The target is the bacterial HTH-type transcriptional regulator SinR: MSNNFYTLLGKKIFCLRKSQKLSREKFAEIAGINDYYLGEIERGEKKASIDILLKISKTLNIKIHELLNLE

The starting binder is a nanobody (VHH): QVQLVESGGRLVQTGGSLRLSCAASGDVSSIFATGWFRQAPGKEREFVAAILRKFPLSYYADSVAGRFTISRDNAKNTVALQMNSLKPEDTAIYYCAALGANSGSMDYDYWGQGTQVTVSS

Modelled complex:
Amino acid sequence: MSNNFYTLLGKKIFCLRKSQKLSREKFAEIAGINDYYLGEIERGEKKASIDILLKISKTLNIKIHELLNLE
Amino acid sequence: QVQLVESGGRLVQTGGSLRLSCAASGDVSSIFATGWFRQAPGKEREFVAAILRKFPLSYYADSVAGRFTISRDNAKNTVALQMNSLKPEDTAIYYCAALGANSGSMDYDYWGQGTQVTVSS
């Protein structure tokens, strides 16, 4: 996957989190992931593992295929 | 380069409605999200609403939730803000802004000139 994919995915995660009115810290706490790592994911700086993406999608209450659909 | 031009700002009475429009031109395919921000006299610019270009997601600041609706028409490269139940506190210059798809920045990259909305008592 290209760097553009992770940049777009990160922006989508950021926007979905903002739509739920959750700070990055609170979202990370609920999802059970590291807050700093979530920040890197949202900025497109890290290629999140499937395990992390499953935690994110669960916290967002959407299916992982919906999260990953950037088209 | 993306250019954004707002329109529709005017004077309205409390309780009234107003529809703002934002027309995008240039490299519009590079837009990830379009947002509305506002700045009242003597206050910091604040977020109002945003809509993603390719996904069915829109979201609002708490102060306008339930009263304002953001929508898009990708065929016309426009984004609209429908403002209902207007209050004097909604008086501000309203700016359209675009978040670009091609950088890691979460800061809005492109800004319109602003359109004045005034809500009288």

The site is mostly helical. Target Leu8, Phe14, Cys15 and Leu16 offer a nonpolar surface among lysines 11, 12, 18 and 21, with Glu42, Arg43 and Glu66 nearby. The nanobody's CDR1 and CDR2 loops cover target Cys15, its CDR3 backbone forms hydrogen bonds to target Lys11, and its framework holds target Lys21.

Numbering is sequential along each chain, with no antibody scheme, and all mutations are in the binder. Every structure and outcome here is computed rather than measured, so real binding may differ. Each candidate is built on and compared with the reference, the best design so far.

## Candidate 1: p.Asn102Asp and p.Ser103Asp

In CDR3, Asn102 grazes target Asn4, and the backbone of Ser103 hydrogen-bonds to target Lys11. Changing both to aspartate is predicted to weaken binding, so the starting design remains the reference. Asp103 keeps the backbone bond, while Asp102 finds no stable partner. Added negative charge is apparently no automatic benefit near a lysine, though either mutation could be responsible.

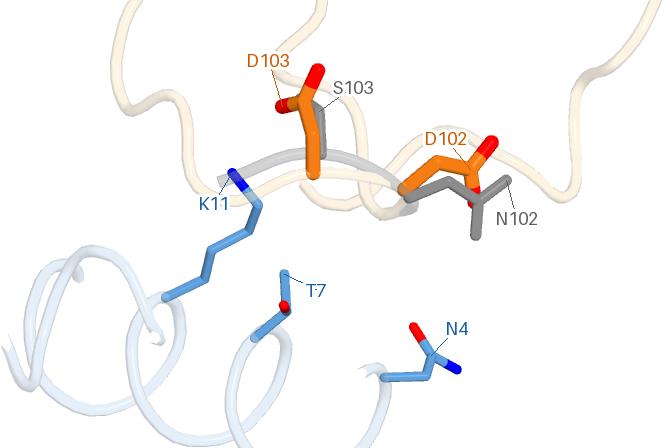
Mutations p.Asn102Asp and p.Ser103Asp, with old side chains in gray, new ones in orange, and target Asn4, Thr7 and Lys11 in blue. Each close-up shows one of several predicted models, with close polar atoms joined by dashes; the text follows the consensus of the predictions, so the two can differ.

## Candidate 2: p.Ser105Gly

Ser105, also in CDR3, makes another backbone hydrogen bond to target Lys11. With glycine here, the candidate underperforms badly in silico and is dropped. No reliable binding pose emerges. Glycine could in principle make the same bond, so the contacts do not explain the loss; extra flexibility may be costly in this particular background.

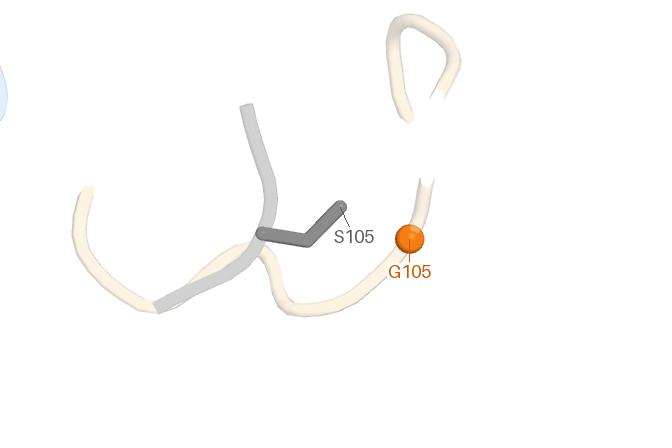
Mutation p.Ser105Gly laid onto the reference pose, with no target residue close enough to be drawn.

## Candidate 3: p.Met106His

Met106 of CDR3 rests against target Lys11 and Phe14. Histidine is predicted to weaken binding greatly, and methionine stays. The complex cannot be modelled with confidence. A rigid, polar ring may be hard to accommodate in the starting loop, but that is only an inference.

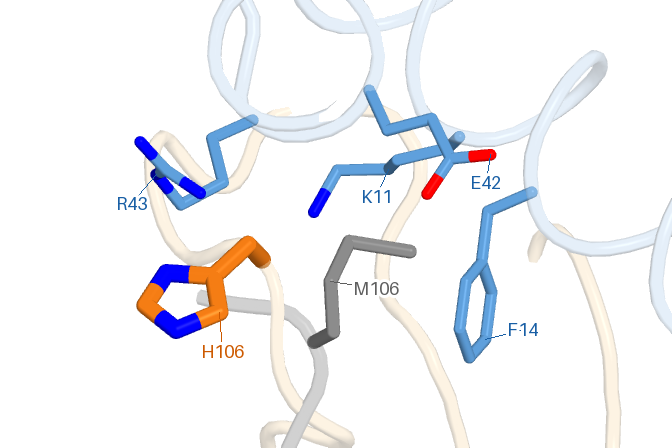
Mutation p.Met106His beside target Lys11, Phe14, Glu42 and Arg43.

## Candidate 4: p.Phe32Met

Phe32 in CDR1 sits among target Leu8, Lys11, Lys12 and Cys15. The methionine candidate underperforms by a wide margin in silico and is set aside. Its placement on the target is uncertain. Since methionine is also hydrophobic, the broad, flat shape of the ring probably matters for covering this helix.

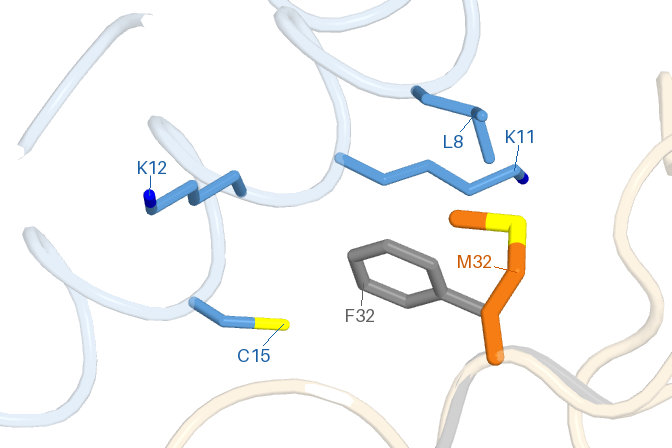
Mutation p.Phe32Met laid onto the reference pose, with target Leu8, Lys11, Lys12 and Cys15.

## Candidate 5: p.Gly104Asp and p.Ser105Arg

Gly104 in CDR3 lightly contacts target Thr7, Lys11 and Arg43, next to the backbone bond from binder Ser105 to that same lysine. Together the mutations are predicted to weaken binding sharply, and neither is kept. No dependable pose is found. Two larger, charged side chains may disturb this stretch of loop, although their effects cannot be separated.

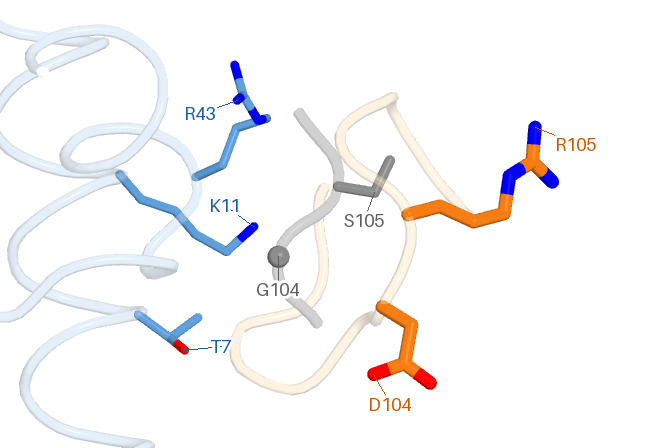
Mutations p.Gly104Asp and p.Ser105Arg laid onto the reference pose, with target Thr7, Lys11 and Arg43.

## Candidate 6: p.Leu52Val

Leu52 in CDR2 presses against target Cys15. In silico, valine underperforms severely, leaving the reference unchanged. The binding mode becomes unclear. Valine is shorter and branches closer to the backbone, so it may fail to reach the cysteine despite its similar chemistry.

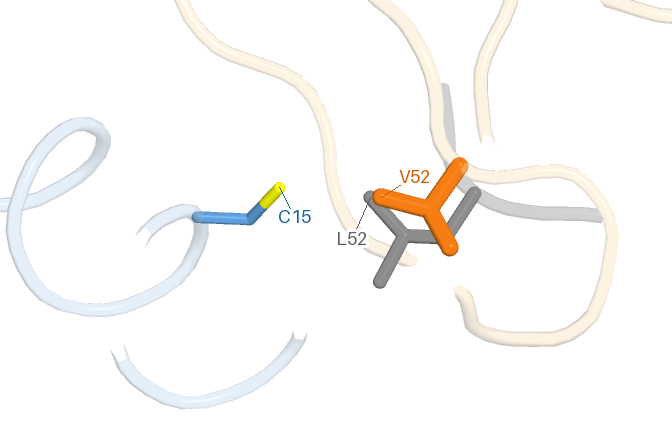
Mutation p.Leu52Val next to target Cys15.

## Candidate 7: p.Leu57Asn

Leu57, also in CDR2, covers target Cys15 and Leu16. Asparagine is predicted to weaken binding and is not adopted. The pose is too uncertain to assign new contacts. Asparagine is roughly leucine's shape, but its amide would probably give up water without finding good hydrogen-bond partners on this nonpolar patch.

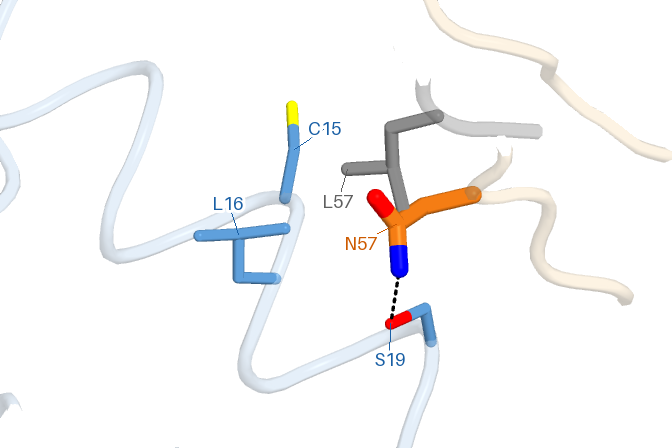
Mutation p.Leu57Asn with target Cys15, Leu16 and Ser19.

## Candidate 8: p.Leu99Met

Leu99 in CDR3 only brushes target Lys11. The methionine candidate outperforms the starting design in silico and becomes the reference. Met99 lightly touches target Lys11 and Phe14, and binder Met106 gains contact with target Glu42. Because the direct contacts remain slight, the unbranched chain may help mainly by letting the loop settle differently.

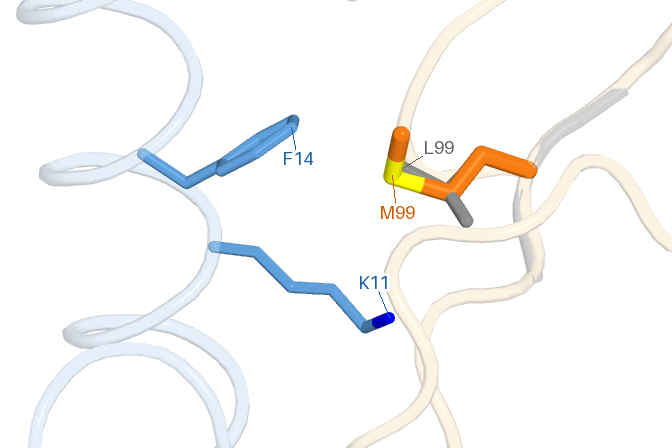
Mutation p.Leu99Met near target Lys11 and Phe14.

## Candidate 9: p.Met106Phe

Met106 now lies against target Lys11, Phe14 and Glu42. Phenylalanine leaves predicted binding about the same, so the reference stands. The ring retains those partners and adds target Arg43. There seems to be room for an aromatic side chain here, but an extra contact need not bring a gain.

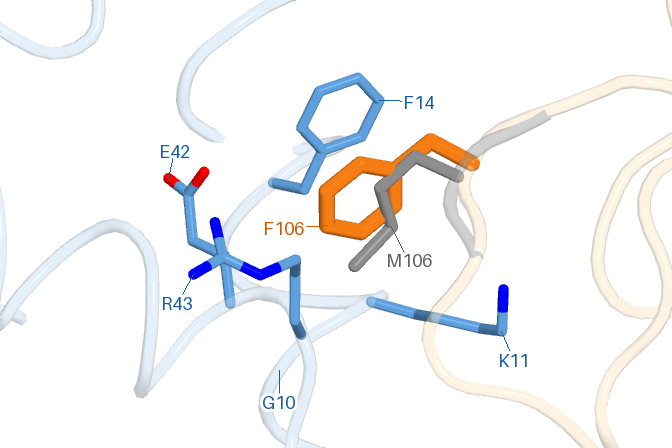
Mutation p.Met106Phe among target Gly10, Lys11, Phe14, Glu42 and Arg43.

## Candidate 10: p.Phe55Lys and p.Met106Trp

Phe55 of CDR2 leans on target Lys12 and Leu70, while binder Met106 meets target Lys11, Phe14 and Glu42. The double mutant underperforms heavily in silico and is discarded. It has no well-defined pose. Lys55 could be repelled by target Lys12, and tryptophan could be too bulky at position 106; either or both may contribute.

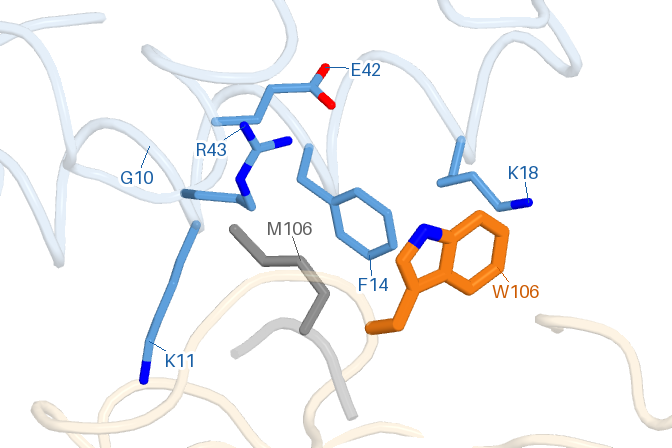
Mutation p.Met106Trp with target Lys11, Phe14, Lys18, Glu42 and Arg43.

## Candidate 11: p.Phe32Pro

In the current reference, Phe32 contacts target Leu8, Lys11 and Lys12. Proline is predicted to weaken binding greatly, so phenylalanine remains. The nanobody cannot be placed reliably. Like methionine, proline lacks the aromatic face that this position seems to need, and it may also distort the CDR1 backbone.

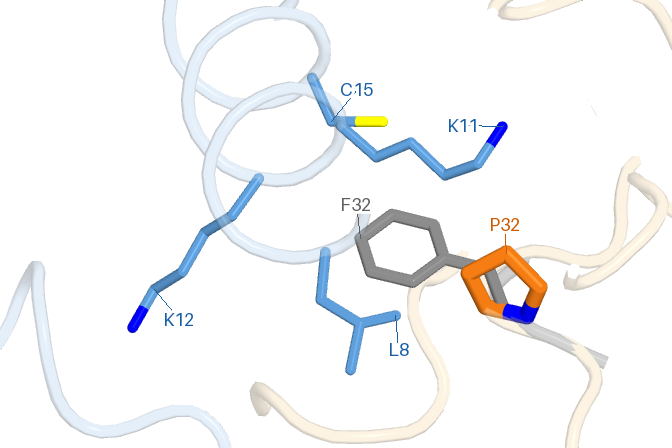
Mutation p.Phe32Pro laid onto the reference pose, with target Leu8, Lys11, Lys12 and Cys15.

## Candidate 12: p.Gly100Arg and p.Ser103Lys

Gly100 and Ser103 in CDR3 both hydrogen-bond to target Lys11 through their backbones. This pair of mutations underperforms in silico and is not carried forward. Both bonds survive, but binder Met106 loses its packing against that lysine. Long, positive side chains may be unwelcome around a positive target residue even when the backbone bonds are intact.

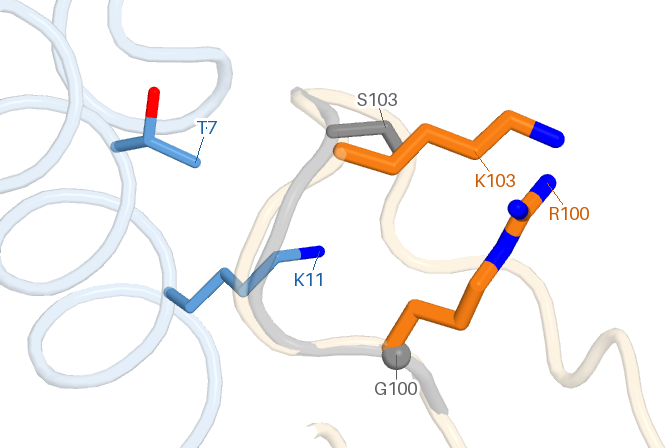
Mutations p.Gly100Arg and p.Ser103Lys near target Thr7 and Lys11.

## Candidate 13: p.Lys54Arg

Lys54 in CDR2 makes only glancing contact with target Glu71. Predicted binding is essentially unchanged with arginine, and the reference keeps lysine. Arg54 touches the glutamate just as lightly, as might be expected when charge is conserved at a marginal contact.

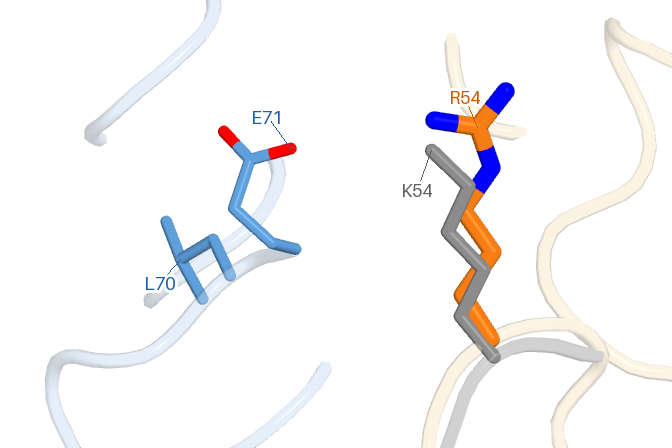
Mutation p.Lys54Arg beside target Leu70 and Glu71.

## Candidate 14: p.Lys54Arg and p.Tyr59Phe

The same mutation near target Glu71 is now combined with one at CDR2 Tyr59, which lies across target Cys15, Lys18 and Ser19. The combination is predicted to weaken binding greatly and is rejected. Arg54 hydrogen-bonds to the backbone of target Leu70, while Phe59 keeps target Cys15 and Ser19 but loses Lys18. Since p.Lys54Arg alone is neutral, the missing tyrosine hydroxyl is the likelier cause, perhaps because it helps seat the ring beside polar residues. An interaction between the mutations remains possible.

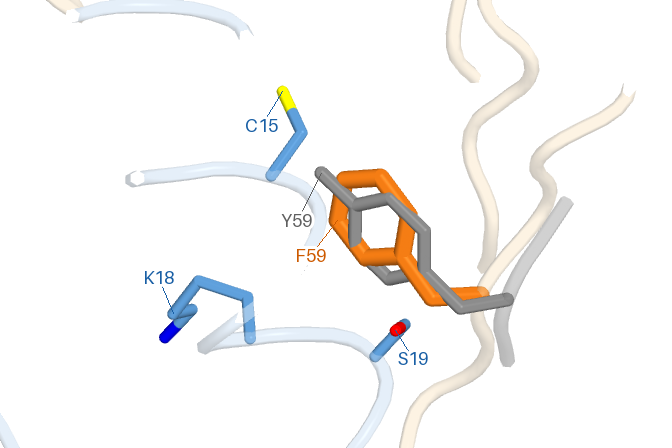
Mutation p.Tyr59Phe with target Cys15, Lys18 and Ser19.

## Candidate 15: p.Phe55Tyr and p.Ser105Gly

Phe55 contacts target Lys12 and Leu70, and the binder's Ser105 backbone bonds to target Lys11. These mutations together are predicted to strengthen binding, and both enter the reference. Tyr55 stays against target Lys12 and trades Leu70 for packing and a hydrogen bond with Glu66. Gly105 preserves the backbone bond, while binder Met106 gains target Arg43 and loses Lys11.

The bond to glutamate is a plausible benefit, but neither mutation is tested alone on this reference. Recall that p.Ser105Gly is very costly in the starting design. Its effect may depend on binder Met99 or Tyr55.

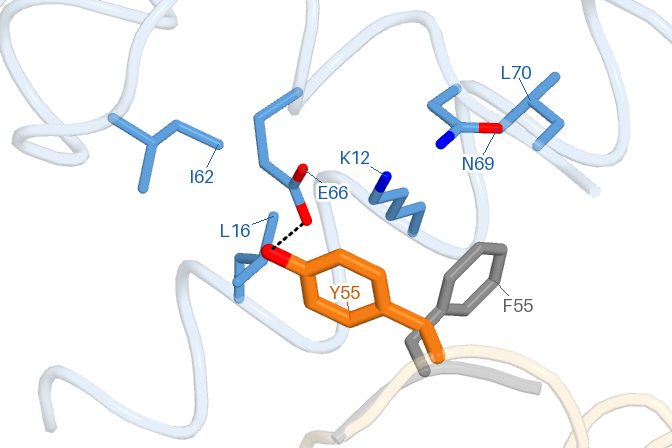
Mutation p.Phe55Tyr among target Lys12, Leu16, Ile62, Glu66, Asn69 and Leu70.

## Candidate 16: p.Gly105Lys

Gly105 engages target Lys11 through its backbone. A lysine here underperforms by a large margin in silico, so glycine is retained. The backbone bond persists, but binder Met99 no longer packs against target Lys11. Bulk or positive charge near target Lys11 and Arg43 may unsettle the loop, which would also fit the arginine in candidate 5.

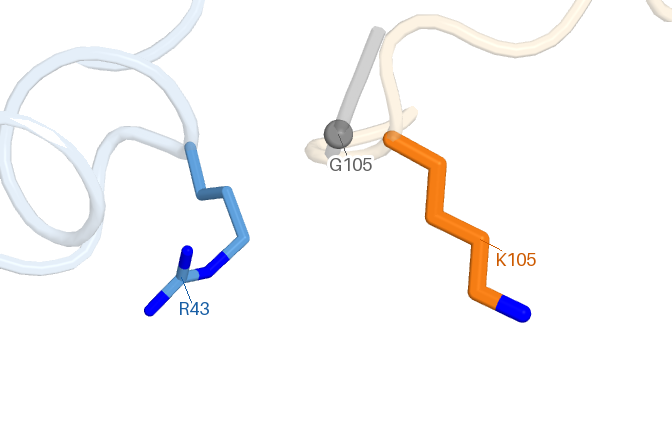
Mutation p.Gly105Lys next to target Arg43.

## Candidate 17: p.Met106His

Met106 now rests on target Phe14, Glu42 and Arg43. Histidine outperforms it in silico, giving a new reference. His106 has the same partners, so the contacts alone do not explain the gain. A polar ring may suit this mix of aromatic and charged neighbours. The identical mutation fares very poorly in candidate 3, so its value appears to depend on some combination of binder Met99, Tyr55 and Gly105.

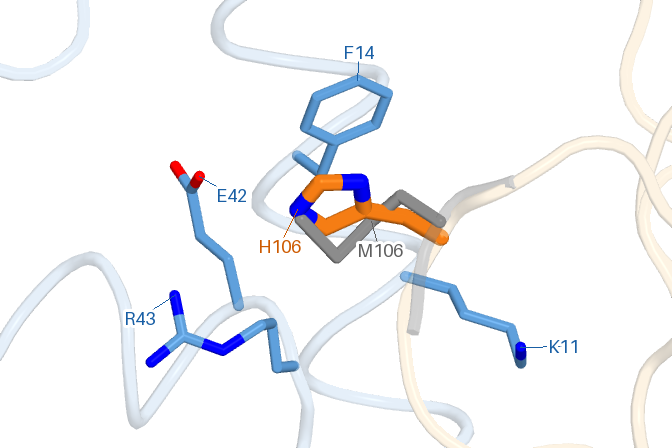
Mutation p.Met106His with target Lys11, Phe14, Glu42 and Arg43.

## Candidate 18: p.Tyr59Thr and p.His106Val

Tyr59 spans target Cys15, Lys18 and Ser19, and binder His106 meets target Phe14, Glu42 and Arg43. Replacing both is predicted to weaken binding severely, and the reference holds. No trustworthy pose results. Short, branched side chains probably cannot cover the surfaces that the rings do, though the loss cannot be assigned to either alone.

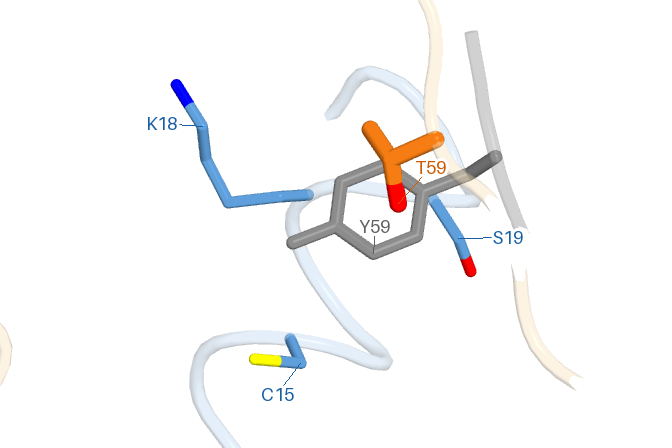
Mutation p.Tyr59Thr beside target Cys15, Lys18 and Ser19.

## What the predictions favor

The best design is candidate 17, which carries p.Phe55Tyr, p.Leu99Met, p.Ser105Gly and p.Met106His and far outperforms the start in silico: QVQLVESGGRLVQTGGSLRLSCAASGDVSSIFATGWFRQAPGKEREFVAAILRKYPLSYYADSVAGRFTISRDNAKNTVALQMNSLKPEDTAIYYCAAMGANSGGHDYDYWGQGTQVTVSS

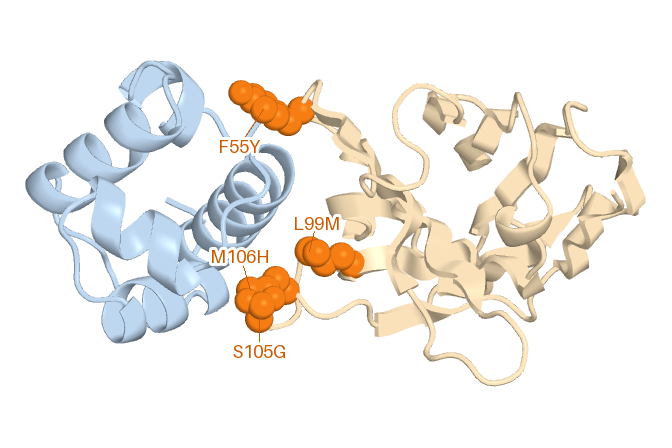
The final complex, with the target in pale blue, the binder in pale orange and the side chains that differ from the start as orange spheres.

The predictions favor close hydrophobic coverage of the target helix bearing Lys11 and Cys15. On the binder, that means an aromatic ring at position 32, leucines at 52 and 57, and tyrosine at 59, probably with a role for its hydroxyl. Where the target surface mixes nonpolar and charged groups, polar rings do well: Tyr55 hydrogen-bonds to target Glu66, and His106 lies against target Phe14, Glu42 and Arg43.

In the modelled complex, the backbones of binder Gly100, Ser103 and Gly105 hold target Lys11, and Gly105 also bonds to the backbone of target Arg43. Small, uncharged residues are favored in this stretch, with flexible Met99 packing alongside. The framework grips target Lys21 through the backbone of Tyr60 and a salt bridge from Asp62, though neither position is varied.

The predictions argue against adding charges to this part of CDR3, shortening Leu52, making Leu57 polar, or removing the ring of Phe32. Gly105 and His106 are best carried together with Met99 and Tyr55, since each is predicted to weaken binding greatly when placed alone in the starting nanobody.